# Design review: an antibody Fv against ribosomal protein bS20

The target was small ribosomal subunit protein bS20 from unclassified Elusimicrobiota: MAKLKTGRHTGSLKQARKSKRQQKFNRNVKFNIRVAIKTLRKAVTDKNTEAIKKALSEAVSKIDKAAKHNIFHPNASNRKKSQMMRLASGASK

The starting antibody Fv was: VH: QVKLVESGGGVVQPGRSLRLSCEASGFLFYFFNMHWVRQAPGKGLEWVAVIKYGEGKKYYADSVKGRFTISRDNSKNTVFMQMDSLRAEDTAVYYCHRTLPYNVPEFDYWGQGTLVTVSS VL: DIQMTQSPSTLSASVGDRVTITCRASQSISSNLAWYQQKAGKAPKLLIYKASSLLSGVPSRFSGSGSETDFTLTISSLQPDDVATYYCQQYYSSRWTFGQGTKVEIK

Structure prediction before any mutation:
């Protein structure tokens, strides 16, 4: 009785802790992307081409990290990168 | 006002070389993929090469790989194509073409083209 | 490379007719398909991207549909200004390919 419950509860607790760590990692990755996008928007507003290049590179890198870790589907990552490129280039819909 | 102006076309014999230039203005050149697309007289469009934005990677059609080299000078807002070992089948109007990166070509723009004629 | 096959090669129709051009990819390209219009002596002009997204300033009589391998460009009511050659183009790969073109004429 206790062994079966303990074994299943121990396995369930291990899975719950792993899931919680993954959720925190995903939130941090998404937060870092939001910060990178904010930096890019400021550089665009300031018309600082060198800052735009740097901020875009950072944003693309962080979006690619999210795709690598399956936080974004590849299609969603491409749409997000397209949005960042529109911001950086001054193009609009 | 967006402009793409191709130059460097002309008449050359097979085996010779030409260098095409495309000068860009009216947009932030660094952030765009730049392509060469050609059209033989009376024929359809054929993609030739791309250089990705910034200092990006290069891709070539198999028909020109090893003979043509695409490059860009971001300080001069210019894309180049060095064409070596030219063949009669390279005869075409060559268009310079921009696209927004990441597989969304909605901001594409085309130059007026420059004619390359390769004949004996 | 991904082959793009257009049909028909030439199309003659009357003003006001509905015309349909098809494009088939040799493998799935999702919706990464563009349609271009080229009038005689001019550079190509983008009409549609993402298979069905109409570019701003393009007349609403143009529409696109399809996904994966089979795509269609439709002109709901052909106008004289639509006399041109139309090309489909995949941008799924960095190595682009165009269809062979469809010449549209008024009879």
């Amino acid at each position: 009785m206790a062994k079966l419950k303990t074994g299943r509860h121990t396995g369930s607790l291990k899975q719950a802790r792993k899931s919680k760590r993954q959720q925190k990692f995903n939130r941090n990755v998404k937060f870092n992307i939001r910060v990178a996008i904010k930096t890019l928007r400021k550089a665009v507003t300031d018309k600082n081409t060198e800052a735009i290049k740097k901020a875009l590179s950072e944003a693309v890198s962080k979006i690619d990290k999210a795709a690598k870790h399956n936080i974004f589907h590849p299609n969603a990552s491409n749409r997000k990168k397209s949005q960042m490129m529109r911001l950086a280039s001054g193009a609009s819909k | 006002q967006v402009k793409l102006v191709e130059s460097g076309g002309g008449v050359v014999q097979p085996g010779r070389s030409l260098r095409l230039s495309c000068e860009a203005s009216g947009f932030l050149f660094y952030f765009f993929n730049m392509h060469w697309v050609r059209q033989a007289p009376g024929k359809g469009l054929e993609w030739v090469a791309v250089i990705k934005y910034g200092e990006g990677k290069k891709y070539y059609a198999d028909s020109v790989k090893g003979r043509f080299t695409i490059s860009r000078d971001n300080s001069k807002n210019t894309v180049f194509m060095q064409m070596d070992s030219l063949r009669a089948e390279d005869t075409a109007v060559y268009y310079c073409h921009r696209t927004l990166p990441y597989n969304v070509p909605e901001f594409d723009y085309w130059g007026q083209g420059t004619l390359v004629t390769v004949s004996s | 490379d991904i082959q793009m096959t257009q049909s028909p090669s030439t199309l003659s129709a009357s003003v006001g007719d509905r015309v349909t051009i098809t494009c088939r990819a040799s493998q799935s390209i999702s919706s990464n398909l563009a349609w271009y219009q080229q009038k005689a002596g001019k550079a190509p002009k983008l009409l549609i991207y993402k298979a069905s997204s109409l570019l701003s300033g393009v007349p609403s009589r143009f529409s696109g549909s399809g996904s994966e391998t089979d795509f269609t460009l439709t002109i709901s009511s052909l106008q004289p200004d639509d006399v041109a050659t139309y090309y489909c183009q995949q941008y799924y790969s960095s190595r682009w390919t165009f269809g062979q073109g469809t010449k549209v004429e008024i009879k």

The site was largely helical. Target M85 lay at its centre, contacted by all three VH CDR loops. CDR-H1 covered target I52, K53, L56, A88 and S89, while CDR-H3 reached target V60, K81, S82 and R86 and the loop residues A91 and S92. The surface thus combined hydrophobic and small side chains with basic ones.

Binder residues are marked VH or VL and numbered sequentially along each chain. All structures and outcomes were computed, and none was confirmed by experiment.

## 1. VH L28S

VH L28S, in CDR-H1, ranked better than the start and became the running best. Leucine had rested against target S89. Serine kept that contact and added a hydrogen bond to the S89 backbone, suggesting that a small polar side chain made better use of this spot than a hydrocarbon.

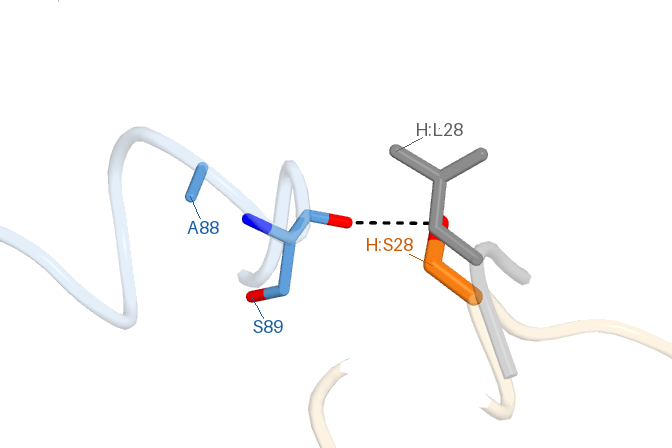
VH L28S is shown near target A88 and S89, with the old side chain gray, the new one orange and target residues blue. Throughout, dashed lines are the polar contacts of just the one model drawn; the description keeps to bonds found in a majority of the models.

## 2. VH Y53F

The predicted effect of VH Y53F, in CDR-H2, was strongly negative, and tyrosine stayed. Both rings lay against target M85, so the contacts did not explain the loss. The hydroxyl, their only difference, apparently contributed in some other way.

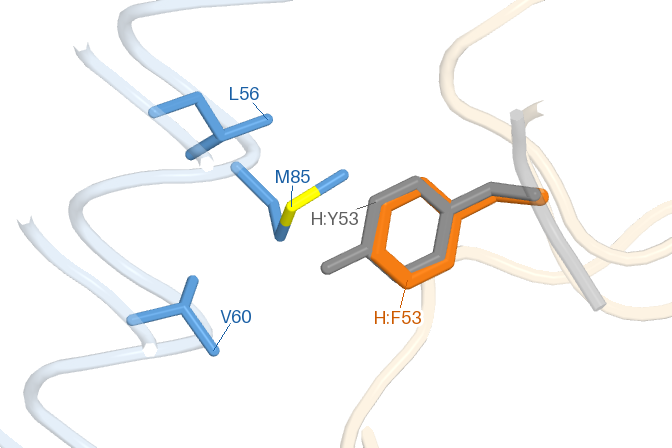
VH Y53F is shown with target L56, V60 and M85.

## 3. VH S28L and E106D

Combining the reversion VH S28L with VH E106D in CDR-H3 ranked far worse, and neither was kept. Leucine gave up the backbone hydrogen bond and only grazed target A88 and S89. VH E106 had formed salt bridges with target R86 and K93, whereas the shorter aspartate found no lasting partner, perhaps for lack of reach. VH F107 also lost target A91. The reversion undid an earlier gain, so the cost could not be assigned to aspartate alone.

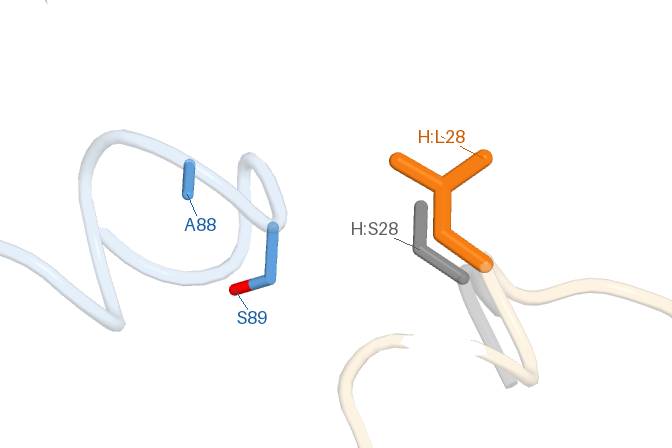
VH S28L is shown beside target A88 and S89.

## 4. VH Y102D

With VH Y102D in CDR-H3, the mutant was predicted to bind much more weakly and was dropped. Tyrosine had spread across target V60, K81, S82 and M85. In a shifted pose, aspartate met target N78, R79 and S82, hydrogen-bonded to S82 and formed a salt bridge with R86.

CDR-H1 contacts changed too. VH F31 exchanged target I52 for S57 and V60, and VH F32 gained target M85, but VH S28 lost its hydrogen bond and VH Y30 left target K53. The new polar bonds apparently could not make up for the ring and the arrangement it supported.

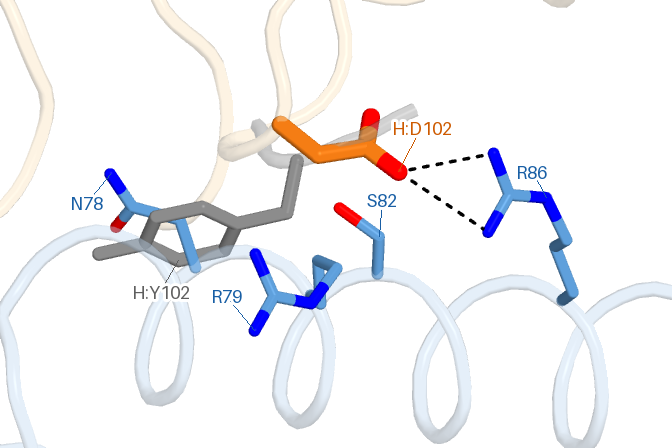
VH Y102D is shown with target N78, R79, S82 and R86, the old binder superimposed on the new pose.

## 5. VH Y30E

VH Y30E, in CDR-H1, made the Fv far less likely to bind, by the model, and was discarded. Tyrosine had leaned on target K53. Although glutamate could in principle pair with lysine, the mutant could not be placed reliably on the target. A ring lying along the lysine's hydrocarbon stem may have been worth more than an opposite charge.

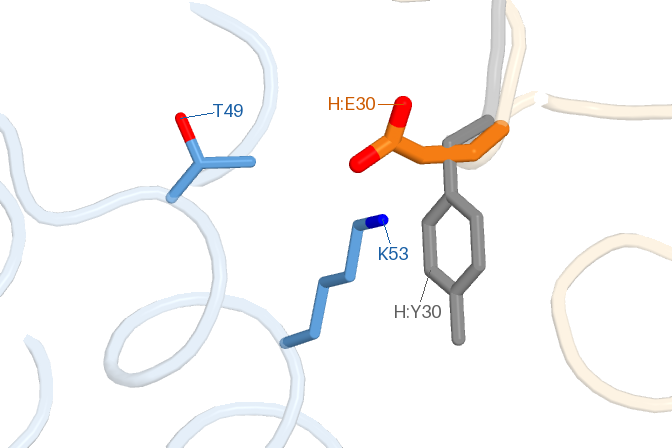
VH Y30E is overlaid on the earlier design's pose, near target T49 and K53.

## 6. VH F31R

The neighbouring replacement VH F31R ranked far worse, leaving the running best unchanged. Phenylalanine had nestled among target I52, K53, L56, M85, A88 and S89. With arginine there was no dependable binding geometry, plausibly because burying a charge in this largely nonpolar patch was costly.

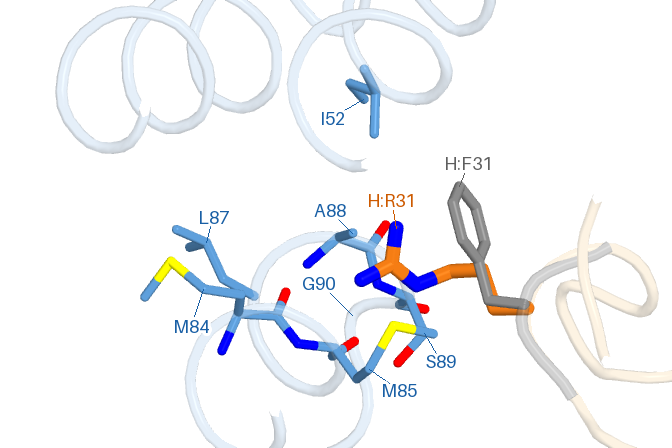
VH F31R is overlaid on the earlier design's pose, with target I52, M84, M85, L87, A88, S89 and G90.

## 7. VH L100E and VL S53N

Together, VH L100E in CDR-H3 and VL S53N in CDR-L2 had a positive predicted effect, and both joined VH S28 in the running best. Leucine's contacts with target M85 and R86 gave way to a salt bridge between glutamate and R86, while VH F107 lost target A91. VL position 53 made no sustained target contact before or after. The salt bridge was therefore the likelier cause, though neither replacement was tested alone.

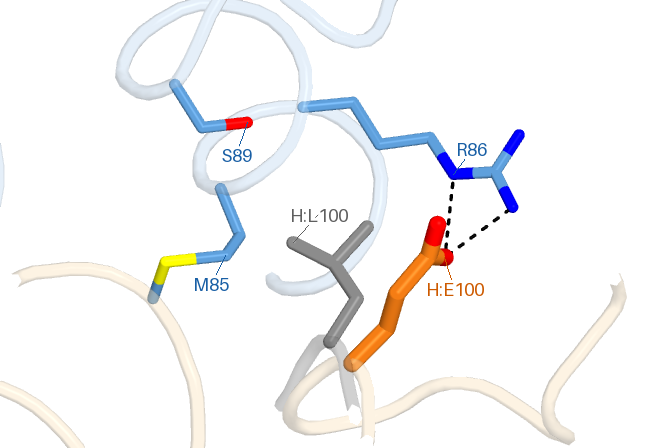
VH L100E is shown with target M85, R86 and S89.

## 8. VH E100D, Y102S and E106A

The CDR-H3 mutant carrying VH E100D, Y102S and E106A was much less likely to bind, by the model, and was set aside. Both glutamates had paired with target R86, and the tyrosine had covered target K81, S82 and M85. Shortening one acid, removing the other and losing the ring left no trustworthy pose. The ring's loss was a reasonable suspect given VH Y102D, but the effects were inseparable.

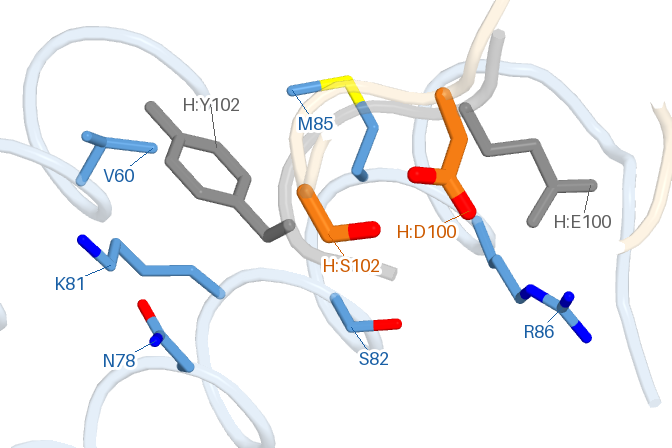
VH Y102S and E100D are overlaid on the earlier design's pose, with target V60, N78, K81, S82, M85 and R86.

## 9. VH P101V

Much weaker binding was predicted for VH P101V in CDR-H3, so proline remained. It had sat against target M85, and the mutant's placement was uncertain. Since valine is also nonpolar and similar in size, proline's ring shape or its restraint on the loop backbone probably mattered.

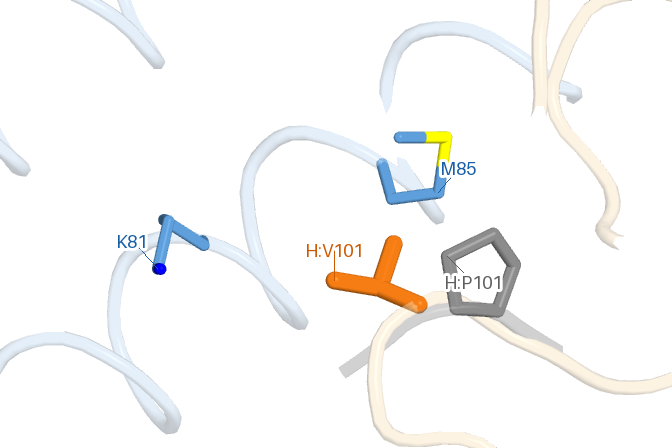
VH P101V is overlaid on the earlier design's pose, beside target K81 and M85.

## 10. VH Y30L, Y53F and P101F

VH Y30L, Y53F and P101F, one in each VH CDR, together ranked far worse and were rejected. VH Y30 had contacted target K53, while VH Y53 and P101 had shared target M85. No convincing complex emerged. Phenylalanine may have been too bulky in proline's place, but VH Y53F had already been unfavorable alone, and no single cause could be identified.

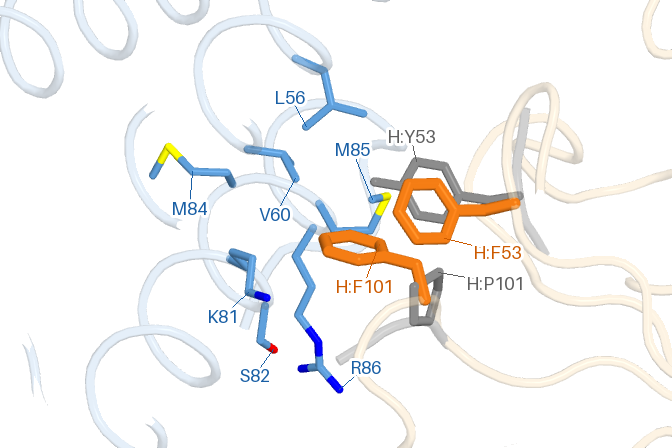
VH P101F and Y53F are overlaid on the earlier design's pose, with target L56, V60, K81, S82, M84, M85 and R86.

## 11. VH Y53F

VH Y53F, now made in the design carrying VH E100 and VL N53, ranked worse and was not adopted. The drop was plain, where in mutant 2 it had been large. Contact with target M85 again survived, so the preference for tyrosine held in both backgrounds without a contact to account for it.

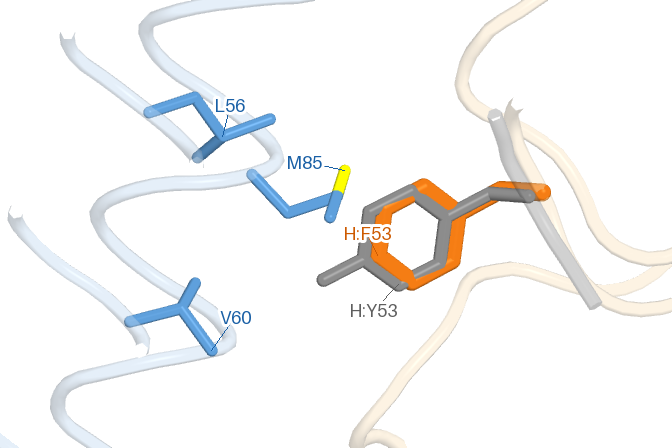
VH Y53F is shown near target L56, V60 and M85.

## 12. VH Y30L and Y53K

Pairing VH Y30L with VH Y53K had a large negative predicted effect, and both tyrosines were retained. The replacements removed the rings that had met target K53 and M85, respectively, and the model found no reliable docking. Lysine may have been ill suited beside methionine on an already basic surface, although the leucine could also have contributed.

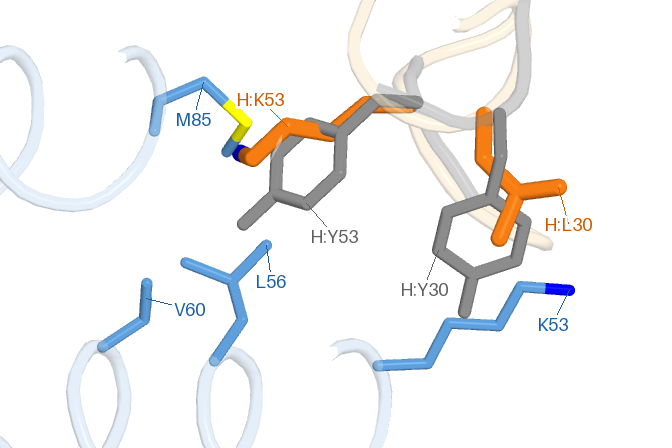
VH Y53K and Y30L are overlaid on the earlier design's pose, with target K53, L56, V60 and M85.

## 13. VH S28N, E100L and V104P

The mutant with VH S28N, E100L and V104P was predicted to bind more tightly and became the running best. Asparagine preserved the hydrogen bond to the target S89 backbone. The restored leucine lay against target M85 and R86, and VH F107 gained contacts with target R86, A91 and S92. The salt bridges from VH E100 and E106 to target R86 both disappeared, suggesting that close packing could substitute for charge pairing there.

Neither valine nor proline at VH 104 held a stable target contact. Proline might have helped by shaping CDR-H3, but no replacement was isolated.

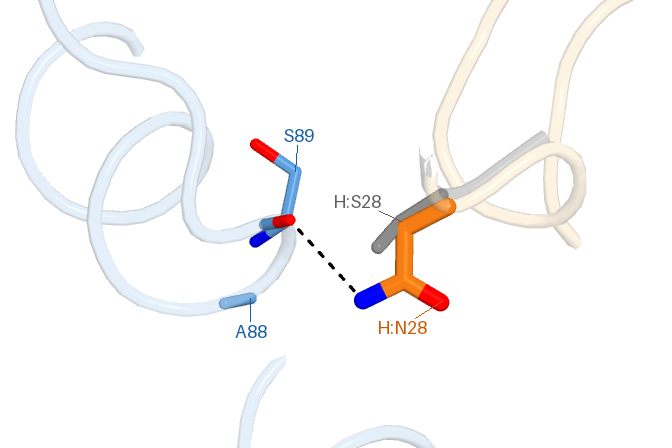
VH S28N is shown beside target A88 and S89.

## 14. VH F31L and Y53R

By the model, VH F31L with VH Y53R was far less likely to bind, and the pair was dropped. Leucine still reached target M85, A88 and S89 but lost I52, K53 and L56, as if too small to span the patch. Arginine kept contact with target M85 while bringing a charge near it, and VH F107 lost target S92. Either replacement could have driven the decline.

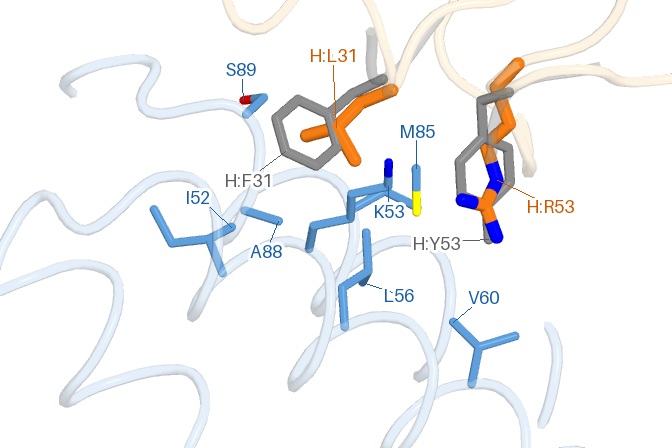
VH F31L and Y53R are shown with target I52, K53, L56, V60, M85, A88 and S89.

## 15. VH E106Y

VH E106Y ranked about the same as the running best and was not carried forward. Glutamate had by then only brushed target K93. Tyrosine settled against that lysine, but VH N28 lost its hydrogen bond to the target S89 backbone. The gain and loss may have cancelled.

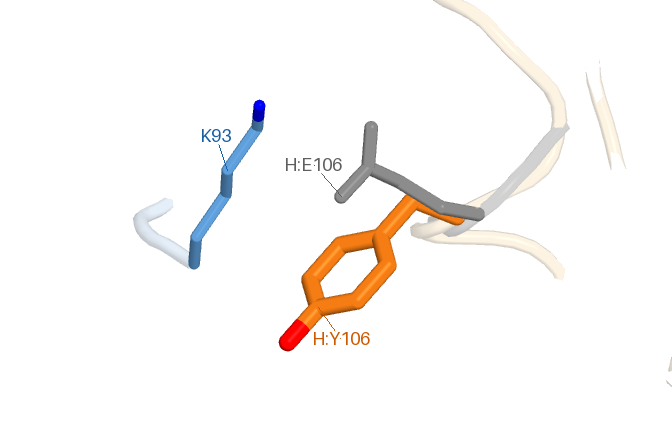
VH E106Y is shown beside target K93.

## The resulting design

Mutant 13 was the overall best and ranked far better than the start, differing from it by VH L28N, VH V104P and VL S53N. Its sequence was: VH: QVKLVESGGGVVQPGRSLRLSCEASGFNFYFFNMHWVRQAPGKGLEWVAVIKYGEGKKYYADSVKGRFTISRDNSKNTVFMQMDSLRAEDTAVYYCHRTLPYNPPEFDYWGQGTLVTVSS VL: DIQMTQSPSTLSASVGDRVTITCRASQSISSNLAWYQQKAGKAPKLLIYKASNLLSGVPSRFSGSGSETDFTLTISSLQPDDVATYYCQQYYSSRWTFGQGTKVEIK

Its interface was predicted with confidence. It also included hydrogen bonds from VH N103 to target S82 and R86, and a backbone hydrogen bond between VH Y102 and target N78.

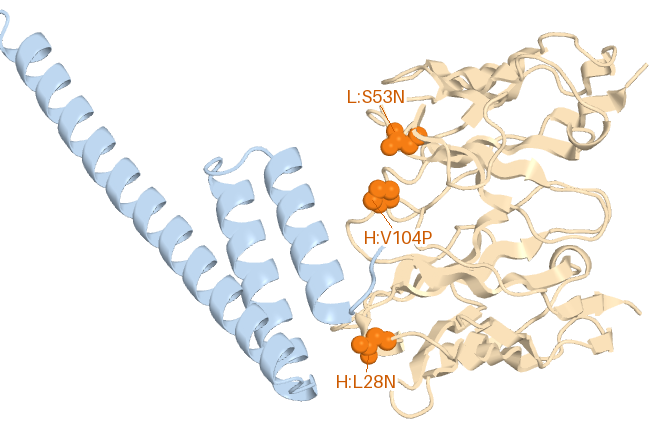
The final complex is shown with the target pale blue, the binder pale orange and side chains that differ from the start as orange spheres.

## What this target wants from a binder

The predictions favored a cluster of rings around target M85: phenylalanine at VH 31, tyrosine at VH 53 and 102, and proline at VH 101, with VH Y30 alongside on target K53. Every mutant that altered any of these ranked worse, even when only the VH Y53 hydroxyl was removed.

Around that cluster, they favored serine or asparagine at VH 28 to hydrogen-bond with the target S89 backbone. Leucine and glutamate at VH 100, facing target R86, each appeared in an improved combination. In the best design, VH F107 covered target R86 and the A91 to K93 loop, and VH 106 tolerated either glutamate or tyrosine.

The changes to avoid, by the model, were shrinking the aromatic side chains, exchanging them for charged ones and replacing VH P101. Even on this basic target, an acid was a poor predicted substitute for the ring at VH 30 or 102.